User: The target is the ATP synthase epsilon chain from Clostridiaceae, possibly a single domain of it, and the binder is an antibody Fv. Residues are numbered sequentially along each chain.

Target sequence: MKEIILNIITPEKKFFSGTITKLITEDKEGSLGILPGHMSMVKSLLPHICTFKTKEEKEMKAFISSGILKVDKGSIDILCDSAEWPEDIDVNRAKKAQERAEERIKTMPEGTDIKRAELALKRALIRTKIRNI

Starting design, heavy and light chains: VH: QVQLQQSGAELMKPGASVKISCKATGYSITDGNMAWVKQRPGHGLEWIGEINAENGKTNYNEKFKGKATFTADTSSNTAYMQLSSLTSEDSAVYYCARAGFITGVMFYWGQGTTLTVSS VL: DIQMTQTTSSLSASLGDRVTISCRASQDVIYGLNWYQQKPDGTVKLLIYYADNLYSGVPSRFSGSGSGTDYSLTISNLEQEDIATYFCQQIYSYPLTFGGGTKLEIK

This is the structural model for those sequences.
């Protein structure tokens, strides 16, 4: 297969739908490259920068939050909590979120959900860096 | 105030096994991974691996599979690393460190445990 | 495995100097790089995480920079307490790996 369908879906909308030739995403183990003809799989995703190339040879990147990647029969579905284009990210808000998350991890006030705090930190770190990649 | 207190220095003979402890205070060891790091003079730092004390999952550097075994006791808030079949190459300072589940950042380190293996 | 290289193994500088320590990754680590300080007594502390984020409580004379495969730690206005060995670490993929370290001595 020369092409594959990418759908990036959030609870609020279909963030992207289109034909691509290459997807670069990532899980806990590192970078994942998905090309047409890739075997079927399901992976859990952590917050990352997702890069893909359309069939028109346009290279695109987006922030993808936690989610699930499903590759099956000529399609890629990413189901995630949020997705953002680099130009739509408020970097100052992301820096403040980073500071709050770091403080929670350092001090661990009563009732701290450490995994949620670490996910918030990871999201903020990726958001502040995406325009520099 | 987070602290990781490691067991004291060990002097061991080749072929023996040793168990190094890492007791946490100021947080629960289920609130992060416990990483283990080896430091030999001239070899820098080597990541041995980590344990998730919440579910017992381990991730070992392939170089240390069969050498190191991680366990954790949540009731005593203590993580352990056992080194087996000791050789002189195992002589080093060993650190435990609290690593983030998601970020992998080693936010806090123990004081180190010196292991000397000599015949 | 991602190899981390600190080509300078030791460095001498004077109090008040500005020092830059380099770290190179064998592949792009996408800002997944930390800096740790190891004092002569063996105490290890986090300085910088994700390339340029100063951990709270670390003096502002420490800063990190870089992208891709090339990263740096800068110490401005060196102080006596900065005598230490500095390690970079990538956290982008397993196994996690460290640079060989740069030992800083003050003249």
């Amino acid at each position: 297969m020369k092409e594959i369908i990418l759908n990036i879906i959030t609870p609020e909308k279909k963030f992207f739908s289109g034909t691509i030739t290459k997807l670069i995403t990532e899980d806990k183990e590192g970078s994942l490259g998905i090309l047409p003809g890739h075997m079927s799989m399901v992976k859990s995703l952590l917050p990352h920068i997702c890069t893909f190339k359309t069939k028109e040879e346009k290279e695109m990147k987006a922030f993808i939050s936690s989610g699930i990647l499903k590759v099956d029969k000529g399609s890629i579905d990413i189901l995630c909590d949020s997705a953002e284009w680099p130009e739509d990210i408020d970097v100052n808000r992301a820096k403040k979120a980073q500071e709050r998350a770091e403080e929670r991890i350092k001090t661990m006030p009563e009732g701290t959900d450490i995994k949620r705090a670490e996910l918030a930190l990871k999201r903020a770190l990726i958001r502040t860096k995406i325009r520099n990649i | 105030q987070v602290q990781l207190q490691q067991s004291g220095a060990e002097l061991m003979k080749p072929g023996a096994s040793v168990k190094i402890s890492c007791k946490a205070t100021g947080y629960s060891i289920t609130d992060g991974n416990m990483a283990w790091v080896k430091q030999r003079p001239g070899h820098g730092l080597e990541w041995i691996g980590e344990i998730n004390a919440e579910n017992g999952k381990t991730n070992y550097n392939e170089k240390f599979k069969g050498k190191a075994t991680f366990t954790a006791d949540t009731s005593s808030n203590t993580a352990y690393m056992q080194l087996s079949s000791l050789t002189s190459e195992d002589s080093a300072v060993y650190y435990c460190a609290r690593a983030g589940f998601i970020t992998g950042v080693m936010f806090y380190w123990g004081q180190g445990t010196t292991l000397t293996v000599s015949s | 495995d991602i190899q981390m290289t600190q080509t300078t193994s030791s460095l001498s500088a004077s109090l008040g100097d500005r020092v830059t320590i380099s770290c190179r990754a064998s592949q792009d680590v996408i800002y997944g790089l930390n800096w740790y300080q190891q004092k002569p007594d063996g105490t290890v502390k986090l300085l910088i995480y994700y390339a340029d984020n100063l951990y709270s409580g670390v003096p502002s004379r420490f800063s990190g920079s870089g992208s891709g495969t090339d990263y740096s730690l800068t110490i401005s206005n060196l102080e006596q307490e900065d005598i230490a060995t500095y390690f970079c670490q990538q956290i982008y993929s397993y196994p996690l790996t460290f640079g060989g370290g740069t030992k800083l001595e003050i003249k």

The structures and the binding effects are all computed, not measured, and may be mistaken. Trial 1 makes two light-chain mutations, Y49R in the framework and Y92H in CDR-L3. How does the pair do?

Advisor: It ranks far lower, so the starting design stays the working design. Before the change, light Y49 hydrogen-bonds to the target's Q98 and E102 and packs against E102, L121 and L125, while light Y92 only grazes E26, G30 and S31. With both mutations, the model finds no placement it can trust, so the new contacts can't be read. Swapping an aromatic ring for a charged arginine beside L121 and L125 may be part of the problem, but the trial doesn't separate the two mutations.

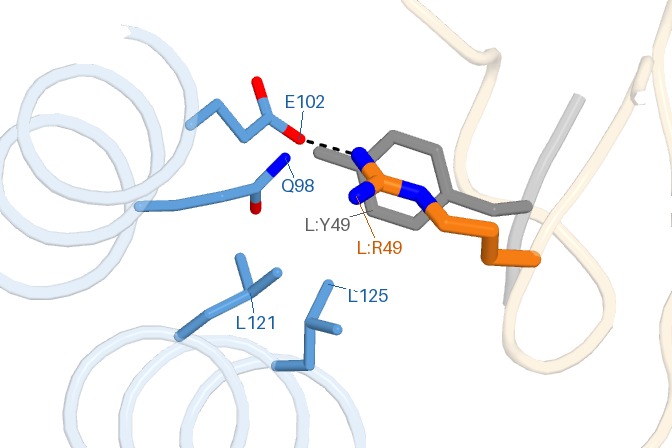
Light Y49R, with the old side chain in gray, the new one in orange and the target's Q98, E102, L121 and L125 in blue. In every panel, a dashed line is a polar contact in that particular model; the discussion ignores those that don't recur across predictions.

User: Trial 2 combines heavy Y108F, in CDR-H3, with light Y92W, in CDR-L3. What happens?

Advisor: The pair holds level in the prediction, and the working design is unchanged. Heavy Y108 is only marginally in touch with the target's K106; F108 packs against it. Light W92 still just grazes S31. Elsewhere, heavy R98 gains a salt bridge with E118 and packing on I114, but heavy T103 loses its backbone hydrogen bond to E118, heavy F101 its packing on I114, and light Y50 its hydrogen bond to K122. Gains and losses may roughly cancel.

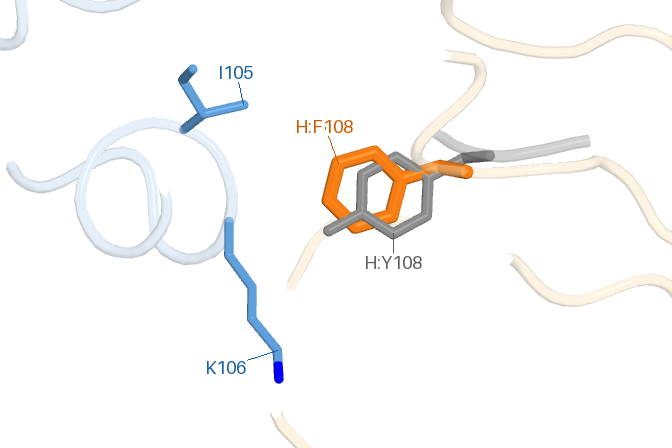
Heavy Y108F, shown with the target's I105 and K106.

User: Trial 3 changes two heavy-chain residues: D31N in CDR-H1 and T103L in CDR-H3. Where does that land?

Advisor: It ranks higher, and both mutations carry forward into a new working design. Heavy N31 packs on the target's I114 just as D31 did. Heavy L103 keeps the backbone hydrogen bond to E118 and the packing on L121, and adds packing on K122. Some contacts disappear: heavy I102 no longer packs on K122, and light Y50 and S56 lose hydrogen bonds to K122 and E102. Leucine's larger, greasier side chain plausibly suits L121 better than threonine's, though the pair was tested only together.

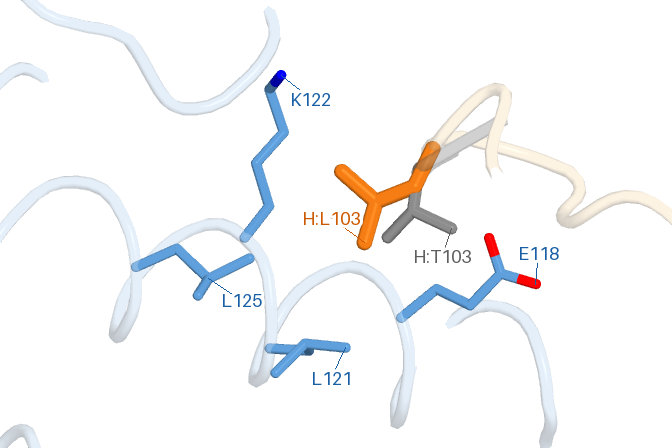
Heavy T103L, shown with the target's E118, L121, K122 and L125.

User: Trial 4 is a single mutation, heavy G26R in CDR-H1. Does it matter?

Advisor: Hardly at all: the modelled interaction is about as strong as before, and G26 stays. Both the glycine and the arginine sit at the fringe of the interface, just within reach of the target's M108. The added size and charge find no firm partner there, which fits the flat result.

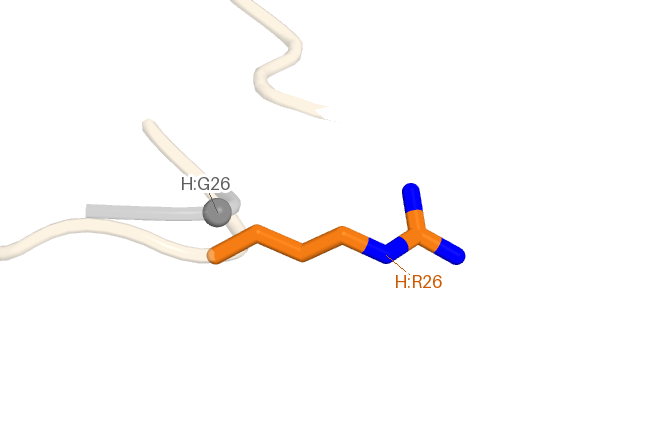
Heavy G26R, with no target residue close enough to be drawn.

User: Trial 5 joins heavy I102N, in CDR-H3, to light Y55R, in CDR-L2. What does the prediction say?

Advisor: The double mutant comes out far behind, so neither mutation is kept. In the working design, heavy I102 packs on the target's L46, E118 and L119 and makes a backbone hydrogen bond to E118. Light Y55 packs on E102. Once both are changed, the model no longer settles on a reliable placement. Putting a polar asparagine where isoleucine meets L46 and L119 is a likely contributor, but the share owed to Y55R is unknown.

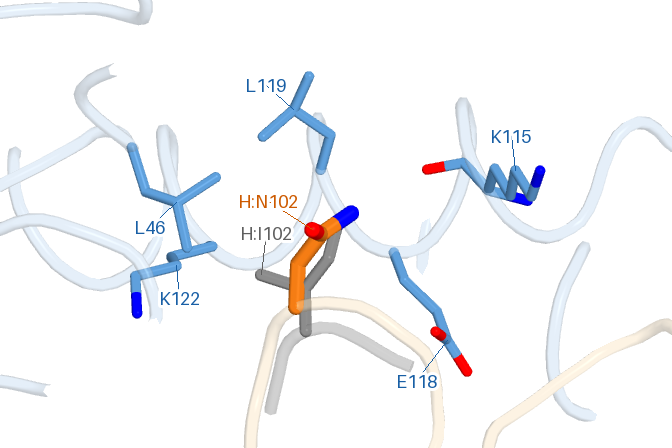
Heavy I102N, shown with the target's L46, K115, E118, L119 and K122.

User: Trial 6 pairs heavy N31D, which restores the starting residue in CDR-H1, with light Y92S in CDR-L3. How does it compare?

Advisor: The two designs rank about equally, and the working design keeps N31 and Y92. Heavy D31 packs on the target's M108 rather than I114, while heavy Y27 lets go of M108. Light Y92 had been hydrogen-bonding to S31 and packing on it; the smaller S92 only skims G30 and S31. Light Y50 picks up packing on I126. The contacts shift without a clear net gain or loss, so neither position looks decisive here.

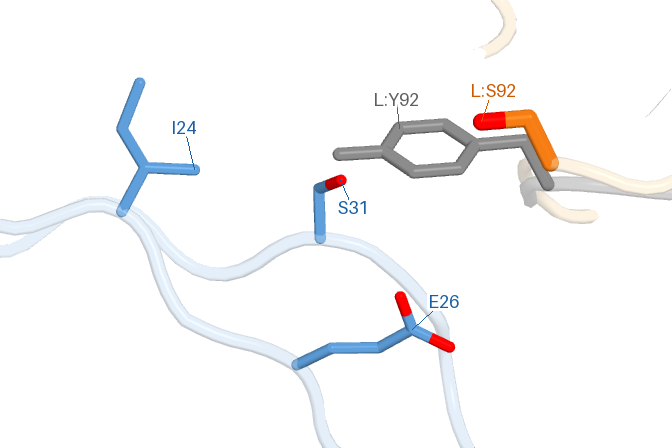
Light Y92S, shown with the target's I24, E26 and S31.

User: Trial 7 brings together heavy G100N, in CDR-H3, and light Y92L, in CDR-L3. What is the outcome?

Advisor: This pair ranks higher, and both mutations join the working design. Heavy G100 barely reaches the target's E118, whereas N100 packs on it. Light L92 gives up Y92's hydrogen bond to S31 but still packs there. Around it, light I30 now packs on I49, the S93 side chain hydrogen-bonds to the backbone of S31, and Y94 forms a backbone-to-backbone hydrogen bond with E29. In exchange, heavy Y27, N31 and F107 lose their packing on M108, I114 and I105. The new light-chain contacts may outweigh those losses, but the trial can't credit either mutation alone.

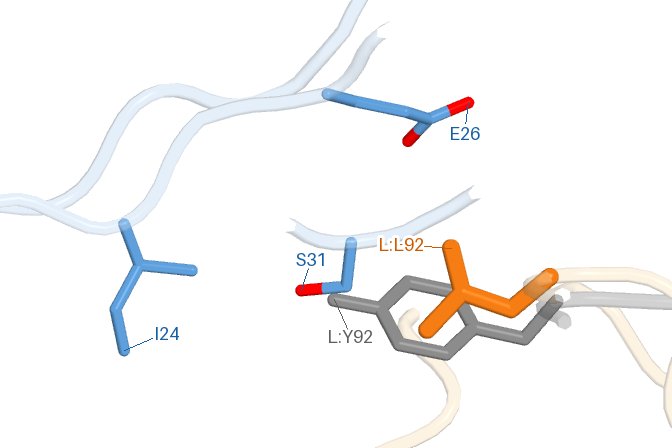
Light Y92L, shown with the target's I24, E26 and S31.

User: Trial 8 tests heavy L103K, in CDR-H3, with light Y50D, in CDR-L2. And the result?

Advisor: The modelled interaction gets far weaker, and the working design stands. Heavy L103 had packed on the target's L121 and K122 with a backbone hydrogen bond to E118. K103 loses that bond and the L121 contact, and its positive charge lies close to K122, another positive charge. Light D50 still packs on L125 and gains a backbone hydrogen bond to K129, but drops Y50's packing on I126 and K129. Repulsion between the two lysines is a reasonable suspect, though Y50D may contribute too.

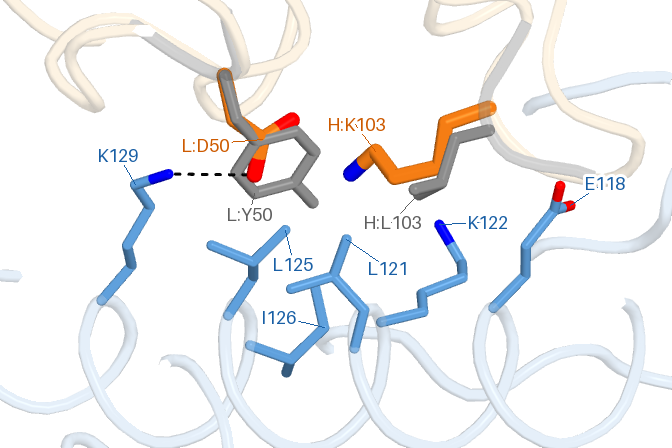
Heavy L103K and light Y50D, shown with the target's E118, L121, K122, L125, I126 and K129.

User: Trial 9 takes light position 50 by itself, with Y50M. What does that show?

Advisor: It ranks lower, so Y50 remains. M50 keeps the packing on the target's L125 and has a backbone hydrogen bond to K129, but the tyrosine's packing on I126 and K129 is gone. With no other mutation present, the drop belongs to this change. Methionine is greasy but has no aromatic ring, which may be what the site misses.

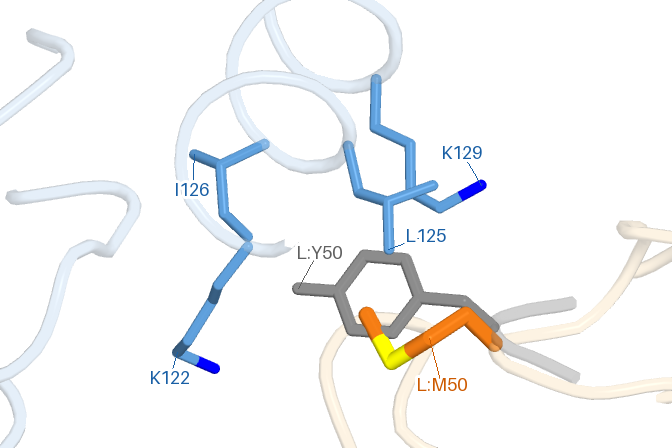
Light Y50M, shown with the target's K122, L125, I126 and K129.

User: Trial 10 is also a single mutation, heavy N100D in CDR-H3. How does aspartate do there?

Advisor: It comes out far behind in the prediction, and N100 is retained. Both residues pack on the target's E118, and they are similar in size, but D100 sets a negative charge beside a negative one. That repulsion is the likeliest reason. Heavy R98 does gain a salt bridge with E118, yet heavy L103 loses its backbone hydrogen bond to the same residue and I102 its packing on L46.

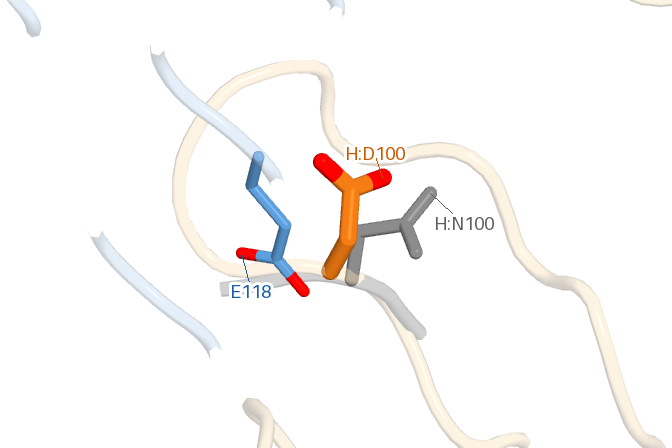
Heavy N100D, shown with the target's E118.

User: Trial 11 couples heavy L103P, in CDR-H3, with light D52L, in CDR-L2. What follows?

Advisor: The pair ranks far lower, and the working design doesn't change. Heavy L103 contributes the backbone hydrogen bond to the target's E118 and packing on L121 and K122; light D52 forms a salt bridge with K129. The mutant has no dependable modelled placement, so what replaces those contacts is unknown. Leucine has no charge to pair with K129, which may account for some of the drop, but the two effects can't be told apart.

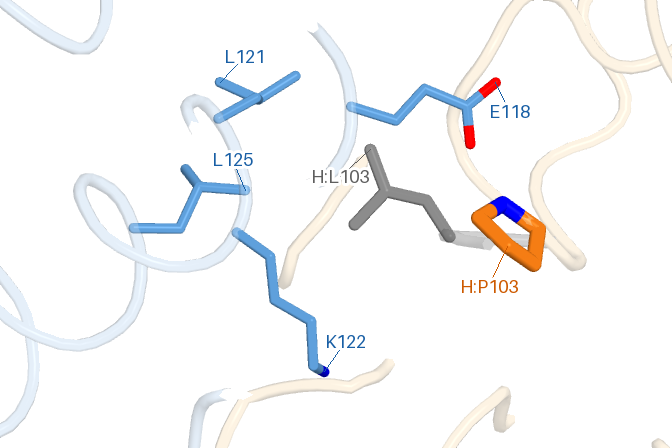
Heavy L103P, laid onto the earlier design's pose, with the target's E118, L121, K122 and L125.

User: Trial 12 combines a small trim, heavy I102V in CDR-H3, with light S93L in CDR-L3. Does the prediction move?

Advisor: Yes, far downward, so both original residues stay. Heavy V102 keeps the backbone hydrogen bond to the target's E118 and packs on E118 and L119, but no longer reaches L46 or K115. Light L93 packs on G30 and loses S93's hydrogen bond to the backbone of S31. Light Y94's backbone bond with E29 and I30's packing on I49 vanish as well. Valine's shorter side chain fits the lost heavy-chain packing, but how much each mutation costs is unresolved.

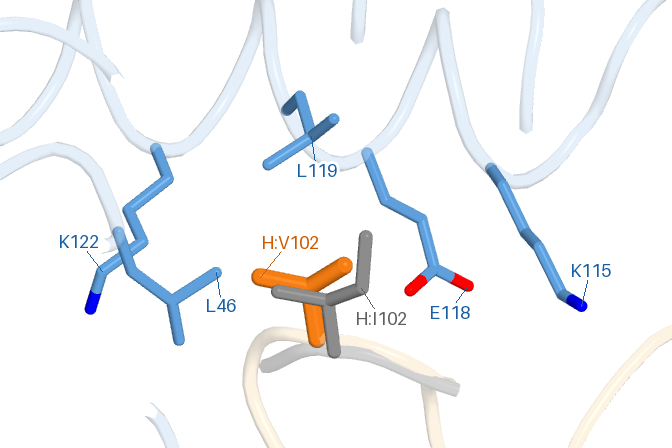
Heavy I102V, shown with the target's L46, K115, E118, L119 and K122.

User: Trial 13 alters two neighbors in CDR-L1, light I30S and Y31F. What becomes of them?

Advisor: Together they rank higher, and both enter the working design. Light I30 had packed on the target's I49; S30 has no steady contact. F31 takes over that spot, packing on I49 while keeping Y31's contacts with K129 and I133. Light L92 also gains packing on E26. Losing the tyrosine's polar hydroxyl plausibly suits the greasy I49 and I133, although I30S came along with it.

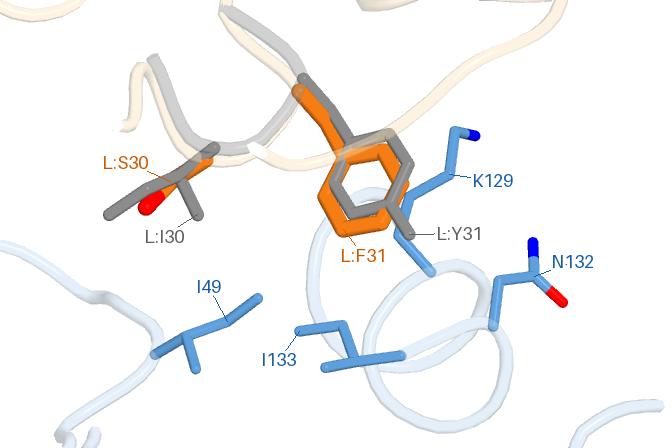
Light Y31F and I30S, shown with the target's I49, K129, N132 and I133.

User: Trial 14 puts arginine at light position 93 in CDR-L3, S93R, with nothing else changed. How does it fare?

Advisor: The modelled interaction gets weaker, and S93 is kept. The serine side chain hydrogen-bonds to the backbone of the target's S31. R93 packs on G30 instead, and light Y94 loses its backbone hydrogen bond with E29. The larger arginine probably disturbs a close fit that the small serine allows.

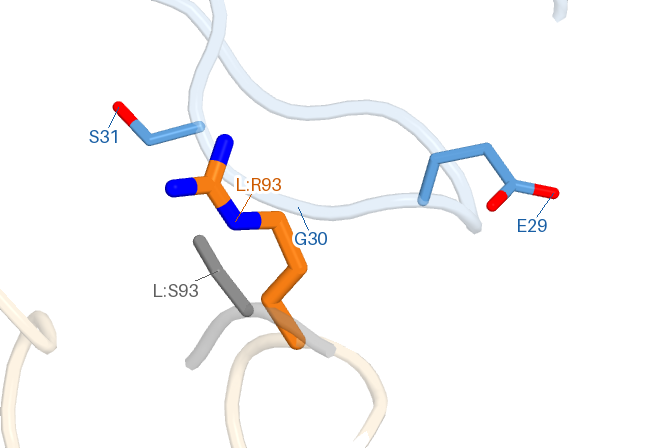
Light S93R, shown with the target's E29, G30 and S31.

User: Trial 15 is heavy G104K, a single mutation in CDR-H3. What does lysine do there?

Advisor: It comes out ahead, and K104 joins the working design. G104 has no steady contact with the target. The K104 side chain hydrogen-bonds to the backbone of K28, and heavy L103 adds packing on E118. Glycine has no side chain to offer, so the long lysine likely helps by reaching a partner that was out of range.

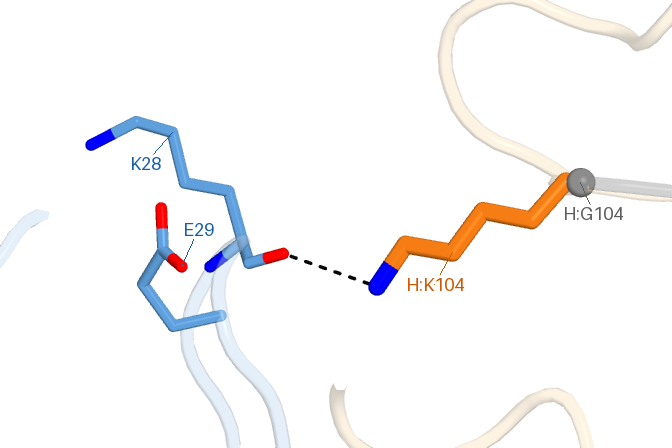
Heavy G104K, shown with the target's K28 and E29.

User: Trial 16 pairs heavy F101P, in CDR-H3, with light Y50H, in CDR-L2. Where does it end up?

Advisor: Far lower in the ranking, so neither is adopted. Heavy F101 packs on the target's I114 and K115 and makes a backbone hydrogen bond to E118; light Y50 packs on L125 and K129. The double mutant gives no placement worth interpreting. Proline can't replace phenylalanine's aromatic ring, a plausible part of the cost, but Y50H is not tested separately.

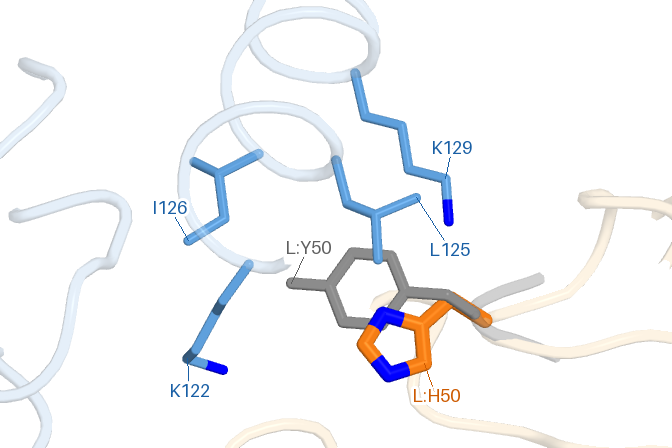
Light Y50H, shown with the target's K122, L125, I126 and K129.

User: Which design is best overall?

Advisor: The one left after trial 15. It carries heavy D31N, G100N, T103L and G104K with light I30S, Y31F and Y92L, and it is predicted to rank far above the start.

Final design, heavy and light chains: VH: QVQLQQSGAELMKPGASVKISCKATGYSITNGNMAWVKQRPGHGLEWIGEINAENGKTNYNEKFKGKATFTADTSSNTAYMQLSSLTSEDSAVYYCARANFILKVMFYWGQGTTLTVSS VL: DIQMTQTTSSLSASLGDRVTISCRASQDVSFGLNWYQQKPDGTVKLLIYYADNLYSGVPSRFSGSGSGTDYSLTISNLEQEDIATYFCQQILSYPLTFGGGTKLEIK

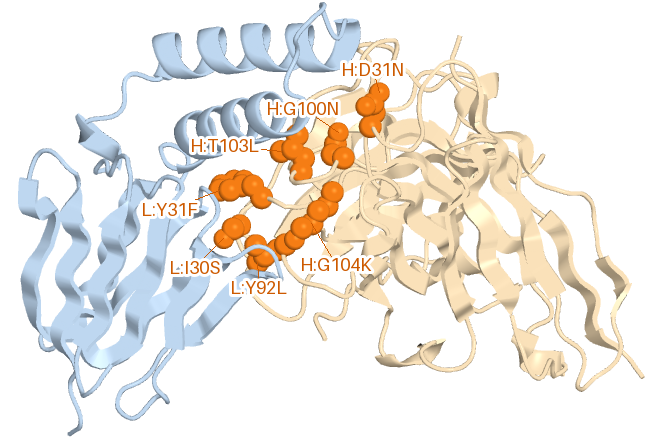
The whole final complex, with the target in pale blue, the binder in pale orange and the side chains that differ from the start as orange spheres.

User: So what does this target want from a binder?

Advisor: The predictions favor a CDR-H3 that lies along the target's E118 with greasy side chains around it. F101 covers I114 and K115, I102 reaches L46 and L119, and L103 meets L121 and K122. Every replacement tried at 101 or 102, and both lysine and proline at 103, rank far lower, but always alongside a second mutation, so those lessons are strong hints and not proof.

Charge is clearer. Next to E118, neutral N100 is favored and aspartate is heavily penalized on its own. Acids do suit the lysines: heavy E54 pairs with K115 and light D52 with K129. A lysine facing K122 looks unwise, while K104, tested alone, helps by reaching the backbone of K28.

On the light chain, the predictions favor aromatic residues at 31, 49 and 50. Only Y50M isolates one of these, and it ranks lower. Position 93 wants a small serine that can bond to the backbone of S31; arginine alone is worse. Position 92 is more forgiving, with leucine part of a favorable pair. Heavy 26 appears to matter little, and asparagine or aspartate at heavy 31 seems a minor choice.

The things to avoid, then, are like charges at E118 or K122, polar or shortened side chains in the greasy stretch of CDR-H3, and bulk at light 93.